Designing a minibinder for a bacterial Ldh family oxidoreductase

Target sequence: MSDTPKLETITHDPDFLEHCYRKVLLALEFSDEHAQIVAACVSDGDRNGKLTQGMGVFEIPVLLARTGTMDVEAIPEIVDDGPTWVVVDAYRSSGQWAVSMAMEAAIEKARTSAIAIGFVRNFNDAGAFGTYVRLAAREGMFALATNNSLPLVSPWGGMENVLSGAPFAAASPGGEHPPIVSDIQAIEVHDGDLSEAYFQGMKLKGEFLVNPDTGELTADPAPYFQQMDDYGRISDCTAPTVFGTPRMYAFNLFTEMLSTLINPGARSSPDTPGPPSYWLEPRDEPLTGGACMIVIDPSHWMPAEEPGQKSDRLVEQVKAARRRPGVDEIFLPGERGWKAMERAEPVQILPAHWESFVQIVESVGLTISGLKADFDSA

Starting binder sequence: MIEEKAKELAEKIKEAYKNGELTYEIIKELMSEISELEEESSTAEEMYAVFKLRALLIILVYLLQQKQ

Predicted complex (target, then binder):
Amino acid sequence: MSDTPKLETITHDPDFLEHCYRKVLLALEFSDEHAQIVAACVSDGDRNGKLTQGMGVFEIPVLLARTGTMDVEAIPEIVDDGPTWVVVDAYRSSGQWAVSMAMEAAIEKARTSAIAIGFVRNFNDAGAFGTYVRLAAREGMFALATNNSLPLVSPWGGMENVLSGAPFAAASPGGEHPPIVSDIQAIEVHDGDLSEAYFQGMKLKGEFLVNPDTGELTADPAPYFQQMDDYGRISDCTAPTVFGTPRMYAFNLFTEMLSTLINPGARSSPDTPGPPSYWLEPRDEPLTGGACMIVIDPSHWMPAEEPGQKSDRLVEQVKAARRRPGVDEIFLPGERGWKAMERAEPVQILPAHWESFVQIVESVGLTISGLKADFDSA
Amino acid sequence: MIEEKAKELAEKIKEAYKNGELTYEIIKELMSEISELEEESSTAEEMYAVFKLRALLIILVYLLQQKQ
């Protein structure tokens, strides 16, 4: 028997998984449209082939609905707009709905006016931002999108968590090759890296932690182990982390500038609710600050097919670069995920994600077998 | 009380990880044990402990997958 790493994933029909997400959300009293949109966004993560997206984050909207911090009956609304801008208030609904609404509106405005900016406020969890920028890429447009999050990272030179390592995503149109899609956090260390170093007895790849007693940077997770909770998770801890470099810190501030400082009604990370443990308490306010997207339709100043042709040439030049020994192929960001989505490939789910999902399904009075029977009969 | 049971189960999960014993069947059993604790929980603190247990099992299984 191989080590437990032979944890063979079960191949799943992504349409069946999306059906399951929708049914669970309906059982949690999401409206039909709300459930459909959230399920589609979670399914997009599955179809993109990212193990830490999709099913792996489905627990979040479930938890927020159960606490009432997410208002499952609220309907996001365009509360203000103009030829090149839109503002959406989510009224504590899911970020998937509100961010999708803002992105679709910004795409339409860019079609008319070449460029549009979208803002979203008062939402809970929006999932992976690659989902939204891919919408623009499918329309032959460029987009970037970002949001801020909870105060989990220290500014460079600090030893107090006041900022977030929030996502920054961008996509450009593709041609024969997939669109280039960048979907990153501008931070060198995440919960997963810290947990890995701790549980495997390793140092971090750089000095990304602050010793809370001395203020000195360290790569050693051991001094921080006593600052972690009993479960070895740093995300519920106020232990200082840093962005990795002054450059990364400076770049990460784009998420605050775009998401909050120019977003009406949005809060910067220091003003958002406290640590993730607040997910489990009912709240009258959302757990995020704001989101922003910018959409550009280059067909206003160049032929519609030309951005994709230029992208193809760039991709070919990048892939033709001399490779280091042992590297068989250079991949562009987003290439593998887009190909998986395009081929409608069956999705692979981590066993622990699957079993957690089964427990969620059962907790709302459903069964996988019942959902399968329902799906097959449609 | 739920928090103490959750801590004991966390140690069980961490030990199984360290010993290379996280098979599909063990993962399923551990997830079921976590769900049983969830059914007993009633306060935000208790539900948070259960949430952290689930996250712990998921991240350790993810780390094993990364090693393949």
């Amino acid at each position: 028997m191989s080590d437990t790493p032979k944890l063979e994933t079960i191949t799943h029909d992504p349409d069946f998984l999306e059906h399951c997400y929708r049914k669970v959300l309906l059982a949690l009293e999401f409206s039909d449209e709300h459930a459909q949109i959230v399920a589609a966004c979670v399914s997009d993560g599955d179809r993109n082939g990212k193990l830490t997206q999709g099913m792996g984050v489905f627990e979040i909207p479930v938890l927020l609905a159960r606490t009432g911090t997410m208002d499952v009956e609220a309907i996001p609304e365009i509360v203000d707009d103009g030829p090149t801008w839109v503002v959406v208030d989510a009224y504590r609904s899911s970020g998937q709905w509100a961010v999708s609404m803002a992105m679709e509106a910004a795409i339409e405005k860019a079609r008319t006016s070449a460029i549009a900016i979208g803002f979203v406020r008062n939402f809970n969890d929006a999932g992976a931002f690659g989902t939204y920028v891919r919408l623009a890429a499918r329309e032959g447009m460029f987009a970037l999108a970002t949001n801020n999050s909870l105060p989990l990272v220290s500014p460079w030179g600090g030893m107090e968590n006041v900022l977030s390592g929030a996502p920054f995503a961008a996509a450009s149109p593709g041609g024969e090759h997939p669109p280039i899609v960048s979907d990153i956090q501008a931070i060198e260390v995440h919960d997963g890296d810290l947990s890995e170093a701790y549980f495997q007895g390793m140092k971090l790849k750089g000095e990304f932690l602050v010793n809370p007693d001395t203020g000195e940077l360290t790569a050693d997770p051991a001094p921080y182990f006593q600052q972690m909770d009993d479960y070895g998770r740093i995300s519920d801890c106020t232990a200082p982390t840093v962005f990795g470099t002054p450059r990364m810190y400076a770049f990460n501030l784009f998420t605050e500038m775009l998401s909050t400082l120019i977003n009406p009604g949005a809060r910067s990370s220091p003003d958002t609710p406290g640590p993730p443990s607040y997910w489990l308490e009912p709240r009258d306010e959302p757990l995020t600050g704001g989101a922003c997207m910018i959409v550009i339709d280059p067909s206003h100043w160049m032929p519609a097919e030309e951005p994709g042709q230029k992208s193809d040439r760039l991709v070919e030049q990048v892939k033709a670069a001399r490779r280091r020994p042992g590297v068989d192929e250079i991949f562009l960001p987003g290439e593998r995920g887009w190909k998986a989505m395009e081929r409608a490939e069956p999705v692979q789910i981590l066993p622990a994600h699957w079993e957690s999902f089964v427990q969620i399904v059962e907790s709302v009075g459903l069964t996988i077998s019942g959902l399968k029977a329902d799906f097959d009969s449609a | 009380m739920i928090e103490e049971k959750a801590k004991e189960l966390a140690e069980k999960i961490k030990e199984a990880y360290k010993n290379g014993e996280l098979t599909y069947e063990i993962i399923k059993e551990l997830m079921s044990e976590i769900s049983e604790l969830e059914e007993e929980s009633s306060t935000a603190e208790e539900m948070y402990a259960v949430f952290k247990l689930r996250a712990l099992l998921i991240i350790l299984v993810y780390l094993l997958q990364q090693k393949q």

All structures and binding outcomes here are computed predictions, and none has been measured.

1. If the binder carried K18M, R54Y and I58N, would its predicted binding get stronger? No, it would weaken greatly, so the starting design remains the incumbent, the best so far. In the binder's third helix, I58 lies against target A352 and H353, while N58 keeps only H353. Y54 trades contact with target S356 for a hydrogen bond to Q359, and M18, in the first helix, just grazes target F199. Losing nonpolar contact at position 58 may be costly, but the substitutions are not tested separately.

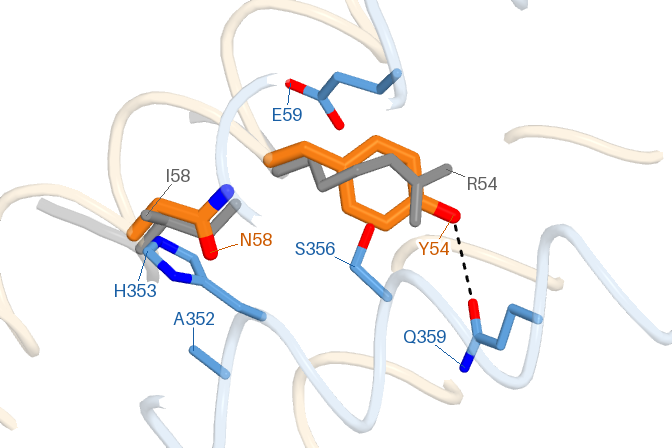
I58N and R54Y near target A352, H353, S356 and Q359, with old side chains in gray, new ones in orange and target residues in blue. Here and below, any dashes link polar atoms that lie close in one sampled model; some don't hold up in repeat predictions, and the text doesn't count them.

2. What is the predicted consequence of Y24I, L56Y and L60W for target engagement? Probably much weaker engagement. In the incumbent, Y24 of the second helix rests on target P351. In the third helix, L56 meets target F199 and Y231, and L60 also meets F199. The variant cannot be placed reliably on the target, so its contacts are unknown. Larger rings may crowd a surface that the leucines already fit.

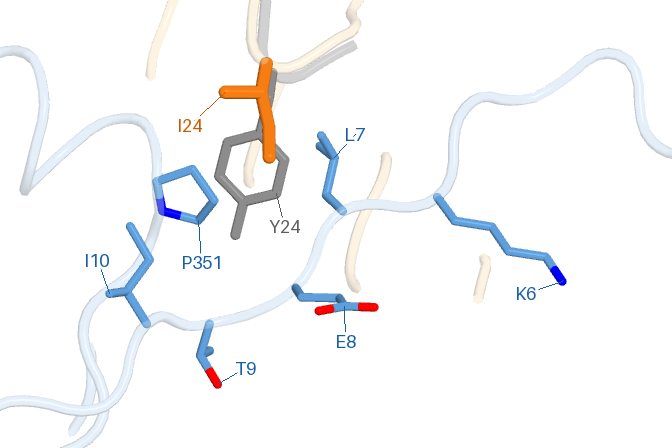
Y24I with target residues K6 to I10 and P351.

3. Assuming the L60D variant were built, would it be expected to beat the incumbent at binding? Probably not; it would fall far short. Binder L60 covers target F199, and with aspartate there the model finds no convincing complex. This substitution stands alone, so the loss belongs to position 60. A short, charged side chain is presumably a poor replacement for leucine against a nonpolar ring.

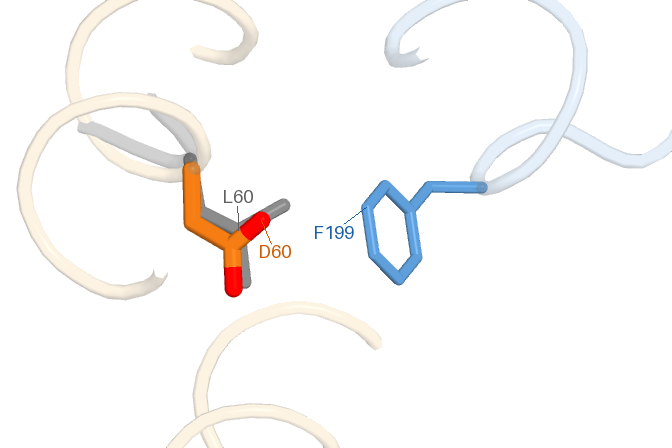
L60D beside target F199.

4. Does the combination of L22S, M31F and Q65F improve predicted binding, or is it a liability? It's a large liability. Binder L22, in a loop, only brushes target L7. M31, in the second helix, sits against target A352, E355 and S356, and Q65, near the end of the third, touches target L350. No dependable arrangement emerges for the variant, so the contacts cannot say which substitution does the harm.

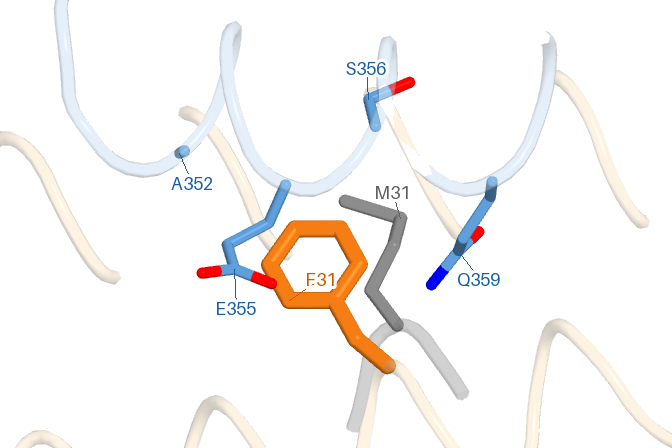
M31F with target A352, E355, S356 and Q359.

5. Is K7G a good idea or a bad idea for binding? Neither, really. Predicted binding holds about steady, and the incumbent stays. K7, in the binder's first helix, forms a salt bridge with target D230, whereas glycine makes no lasting contact. Elsewhere, binder Q65 gains a hydrogen bond to the backbone of target L7. The salt bridge appears dispensable, perhaps because water competes for both charges or because the new bond compensates.

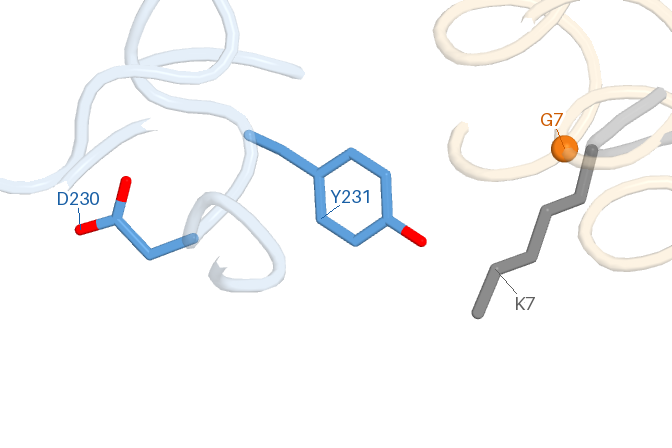
K7G near target D230 and Y231.

6. With K18I, M31E and K52L, does the binder become less sticky toward the target? Yes, it is predicted to be less sticky, and the variant is dropped. Binder position 18 makes no lasting contact either way. E31 leaves target A352, touches Q359 and puts a negative charge by target E355. In the third helix, L52 contacts target R233 and D236 but gives up the lysine's salt bridge to D229 and its contact with Y231. Charge repulsion and the lost pairing could both contribute.

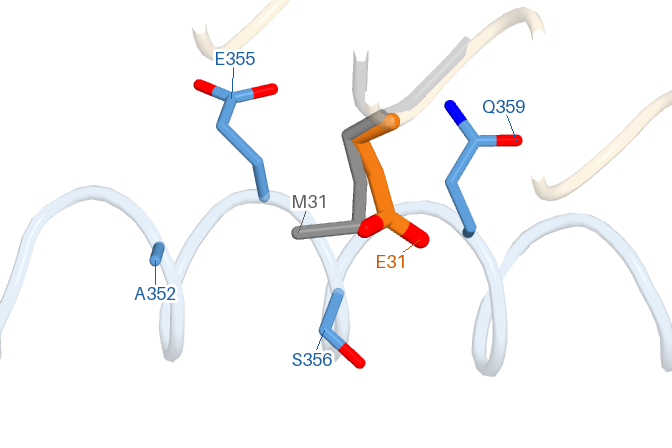
M31E with target A352, E355, S356 and Q359.

7. If the binder carried L22F, Y48K and R54E, would its binding get stronger? No, the prediction is that it would weaken sharply. Binder L22 lies at the fringe, by target L7. Y48, in the third helix, hydrogen-bonds to target D236 and leans on L280, while R54 touches target S356. The variant has no trustworthy placement. Reversing the charge at position 54, near target E59, could be unfavorable, though either accompanying substitution might be responsible.

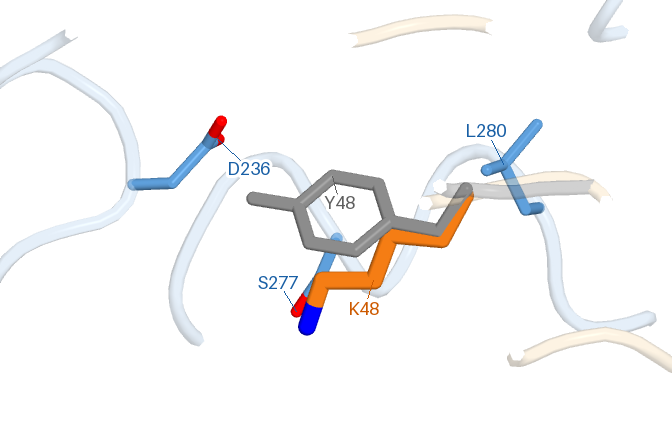
Y48K near target D236, S277 and L280, with the variant laid onto the earlier design's pose.

8. What would Y24W, A44F and L60Q do to target engagement? Probably leave it much weaker, according to the model. W24 keeps target P351, adds W354 and hydrogen-bonds to E355. F44, early in the third helix, reaches target S277, L280 and E281, where alanine hardly touched L280. However, Q60 nearly lets go of target F199, and binder K14 loses its contact with that ring too. Given the L60D result, uncovering F199 plausibly outweighs the added contacts.

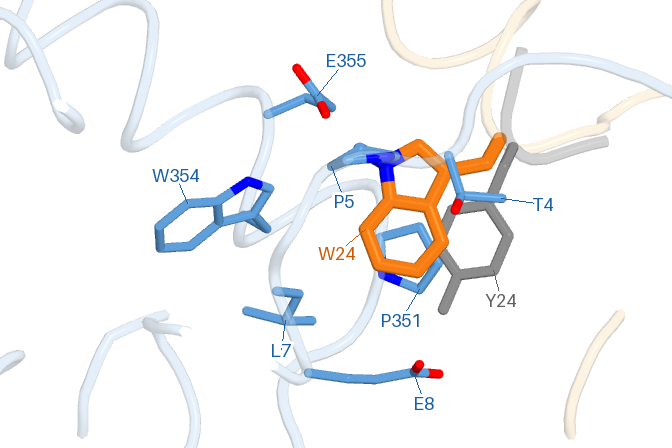
Y24W with nearby target residues, including P351, W354 and E355.

9. Assuming a variant with A44K, Y48V and K67N were built, would it beat the incumbent in predicted binding? Most likely, yes, and it becomes the incumbent with all three substitutions. K44 reaches target T67 and P282 and hydrogen-bonds to the T67 backbone. The smaller V48 gives up target D236 but keeps L280 and adds E281. At the far end of the same helix, N67 turns a simple contact with target Q200 into a hydrogen bond. Lysine's reach and asparagine's amide seem to suit these polar partners, but the credit is shared.

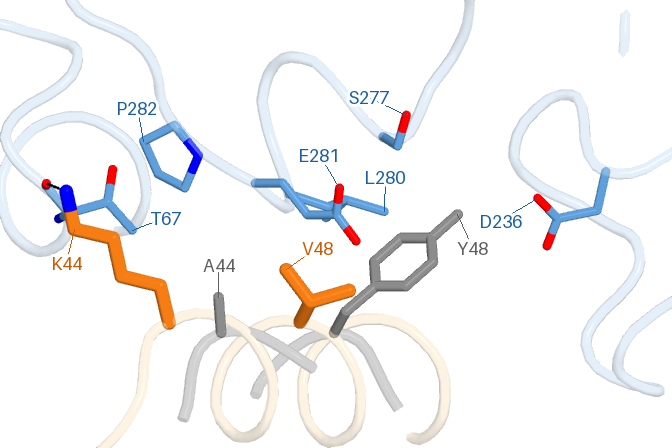
Y48V and A44K near target T67, D236, L280, E281 and P282.

10. Do A10E, Y17L and R54H improve binding, or are they a liability? Together they are a severe predicted liability. In the incumbent's first helix, A10 nestles against target Y231, while Y17 only skims target F199 and Q200. Binder R54 now forms a salt bridge with target E59. The variant's position on the target is uncertain. Glutamate may fit poorly beside Y231, and the shorter, mostly neutral histidine is unlikely to preserve the salt bridge.

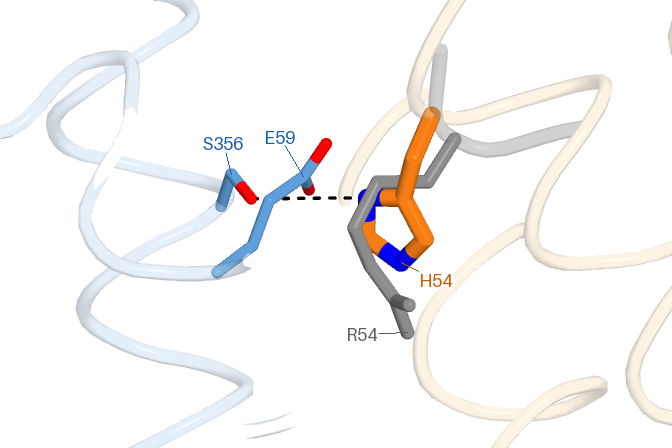
R54H with target E59 and S356.

11. How about S35E, E38S and L60Y: good idea or bad idea? Bad idea; predicted binding drops steeply. In the binder's second helix, S35 hydrogen-bonds to target Q359 and E38 pairs with target R66. The variant alters both and again replaces the leucine on target F199, and no credible complex results. Because position 60 has proved sensitive by itself, this says little about the two polar contacts.

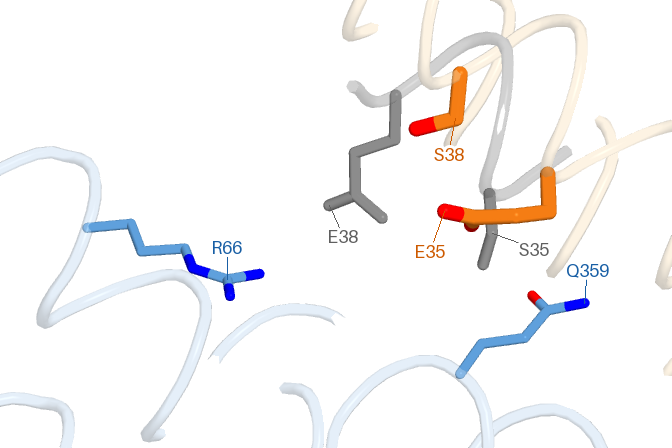
S35E and E38S near target R66 and Q359.

12. With Q65M, does the binder become less sticky toward the target? No, it is predicted to become stickier, and this variant is the new incumbent. Binder Q65 touches target L350, while M65 keeps that contact and extends to target L7, E8, T9 and P351. A flexible, nonpolar chain appears to fill the space between the target's N-terminal segment and its L350 loop. Phenylalanine here was part of the losing variant in trial 4, so shape may matter as well as hydrophobicity.

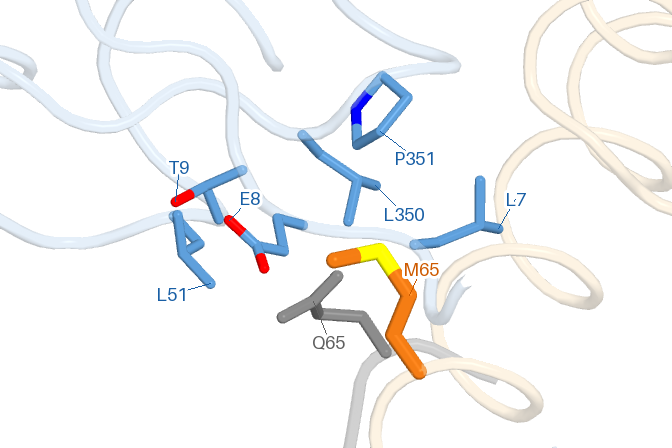
Q65M among target L7, E8, T9, L51, L350 and P351.

13. If the binder carried A6K, F51M and V61K, would its predicted binding get stronger? No, it would be far weaker. Binder A6, in the first helix, meets target Y231. In the third helix, F51 lies across target E59 and L63, and V61 abuts target A352. The model cannot settle on a placement for the variant. Long, charged lysines may be hard to fit where small nonpolar residues sat, and losing the ring at position 51 could add to the cost.

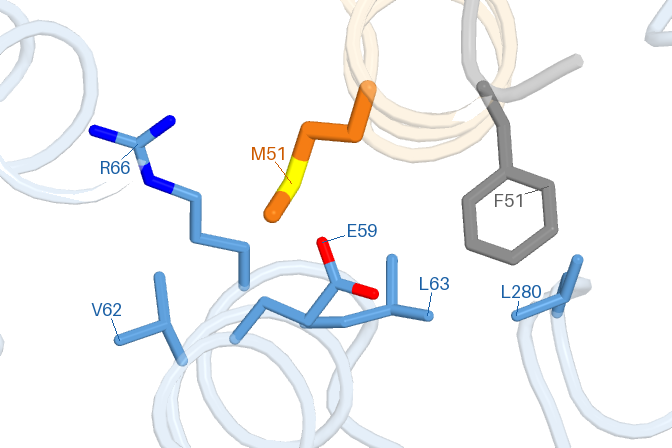
F51M with target E59, V62, L63, R66 and L280.

14. What is the predicted consequence of M31F, S32R and A55Q for target engagement? Probably stronger engagement, and all three are carried forward. F31 covers target A352, E355 and S356, as methionine did, and R32, like serine, scarcely reaches target Q359. In the third helix, A55 only grazed target I234, whereas Q55 hydrogen-bonds to target E59. That bond is a plausible source of the gain, though it is not isolated. The result also suggests that M31F alone does not explain the loss in trial 4.

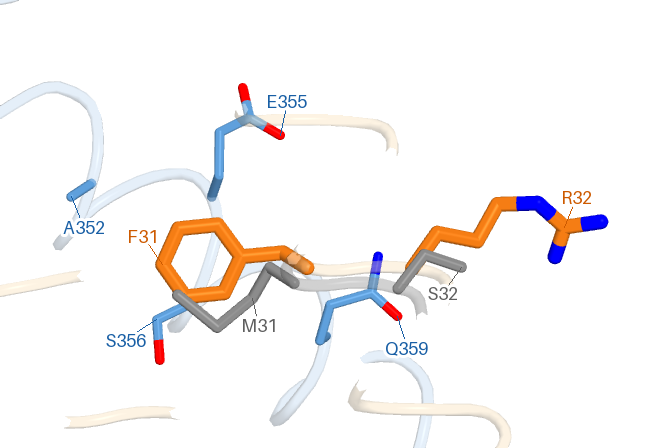
M31F and S32R near target A352, E355, S356 and Q359.

The best design overall carries M31F, S32R, A44K, Y48V, A55Q, Q65M and K67N. It is predicted to bind far better than the starting design, with a confidently modelled interface.

Final binder sequence: MIEEKAKELAEKIKEAYKNGELTYEIIKELFREISELEEESSTKEEMVAVFKLRQLLIILVYLLMQNQ

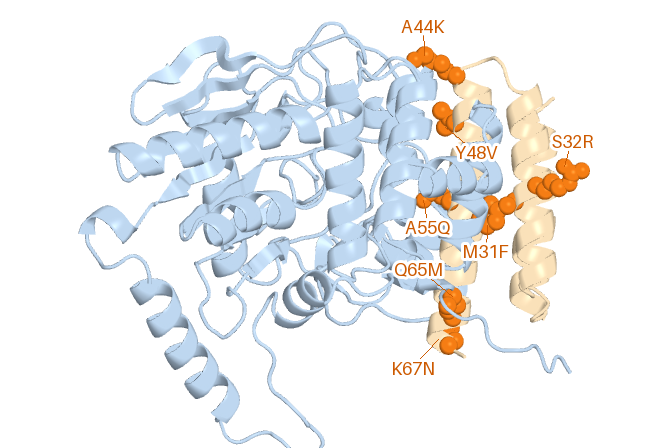
The whole final complex, with the target in pale blue, the binder in pale orange and side chains that differ from the start as orange spheres.

The predictions favor nonpolar coverage of this target, led by the binder's third helix. The clearest evidence is for leucine at binder position 60, against target F199, and methionine at 65, between target L7 and L350. The best design also keeps binder L56 on target F199 and Y231, small A6 and A10 against Y231, I58 and V61 by target A352, and F51 on target L63. Binder position 31 accepts methionine or phenylalanine.

Around these patches, the predictions favor well-matched polar groups, though the evidence comes from combined substitutions. Binder R54 and Q55 face target E59, K52 pairs with target D229, K44 reaches the backbone of target T67, and N67 meets target Q200. The salt bridge from binder K7 appears optional.

The predictions argue most directly against aspartate at binder position 60, and every other replacement of that leucine also appears in a much weaker variant. More tentatively, they discourage replacing R54, putting an acid beside target E355, or placing charged or polar side chains at binder positions 6, 10, 58 and 61.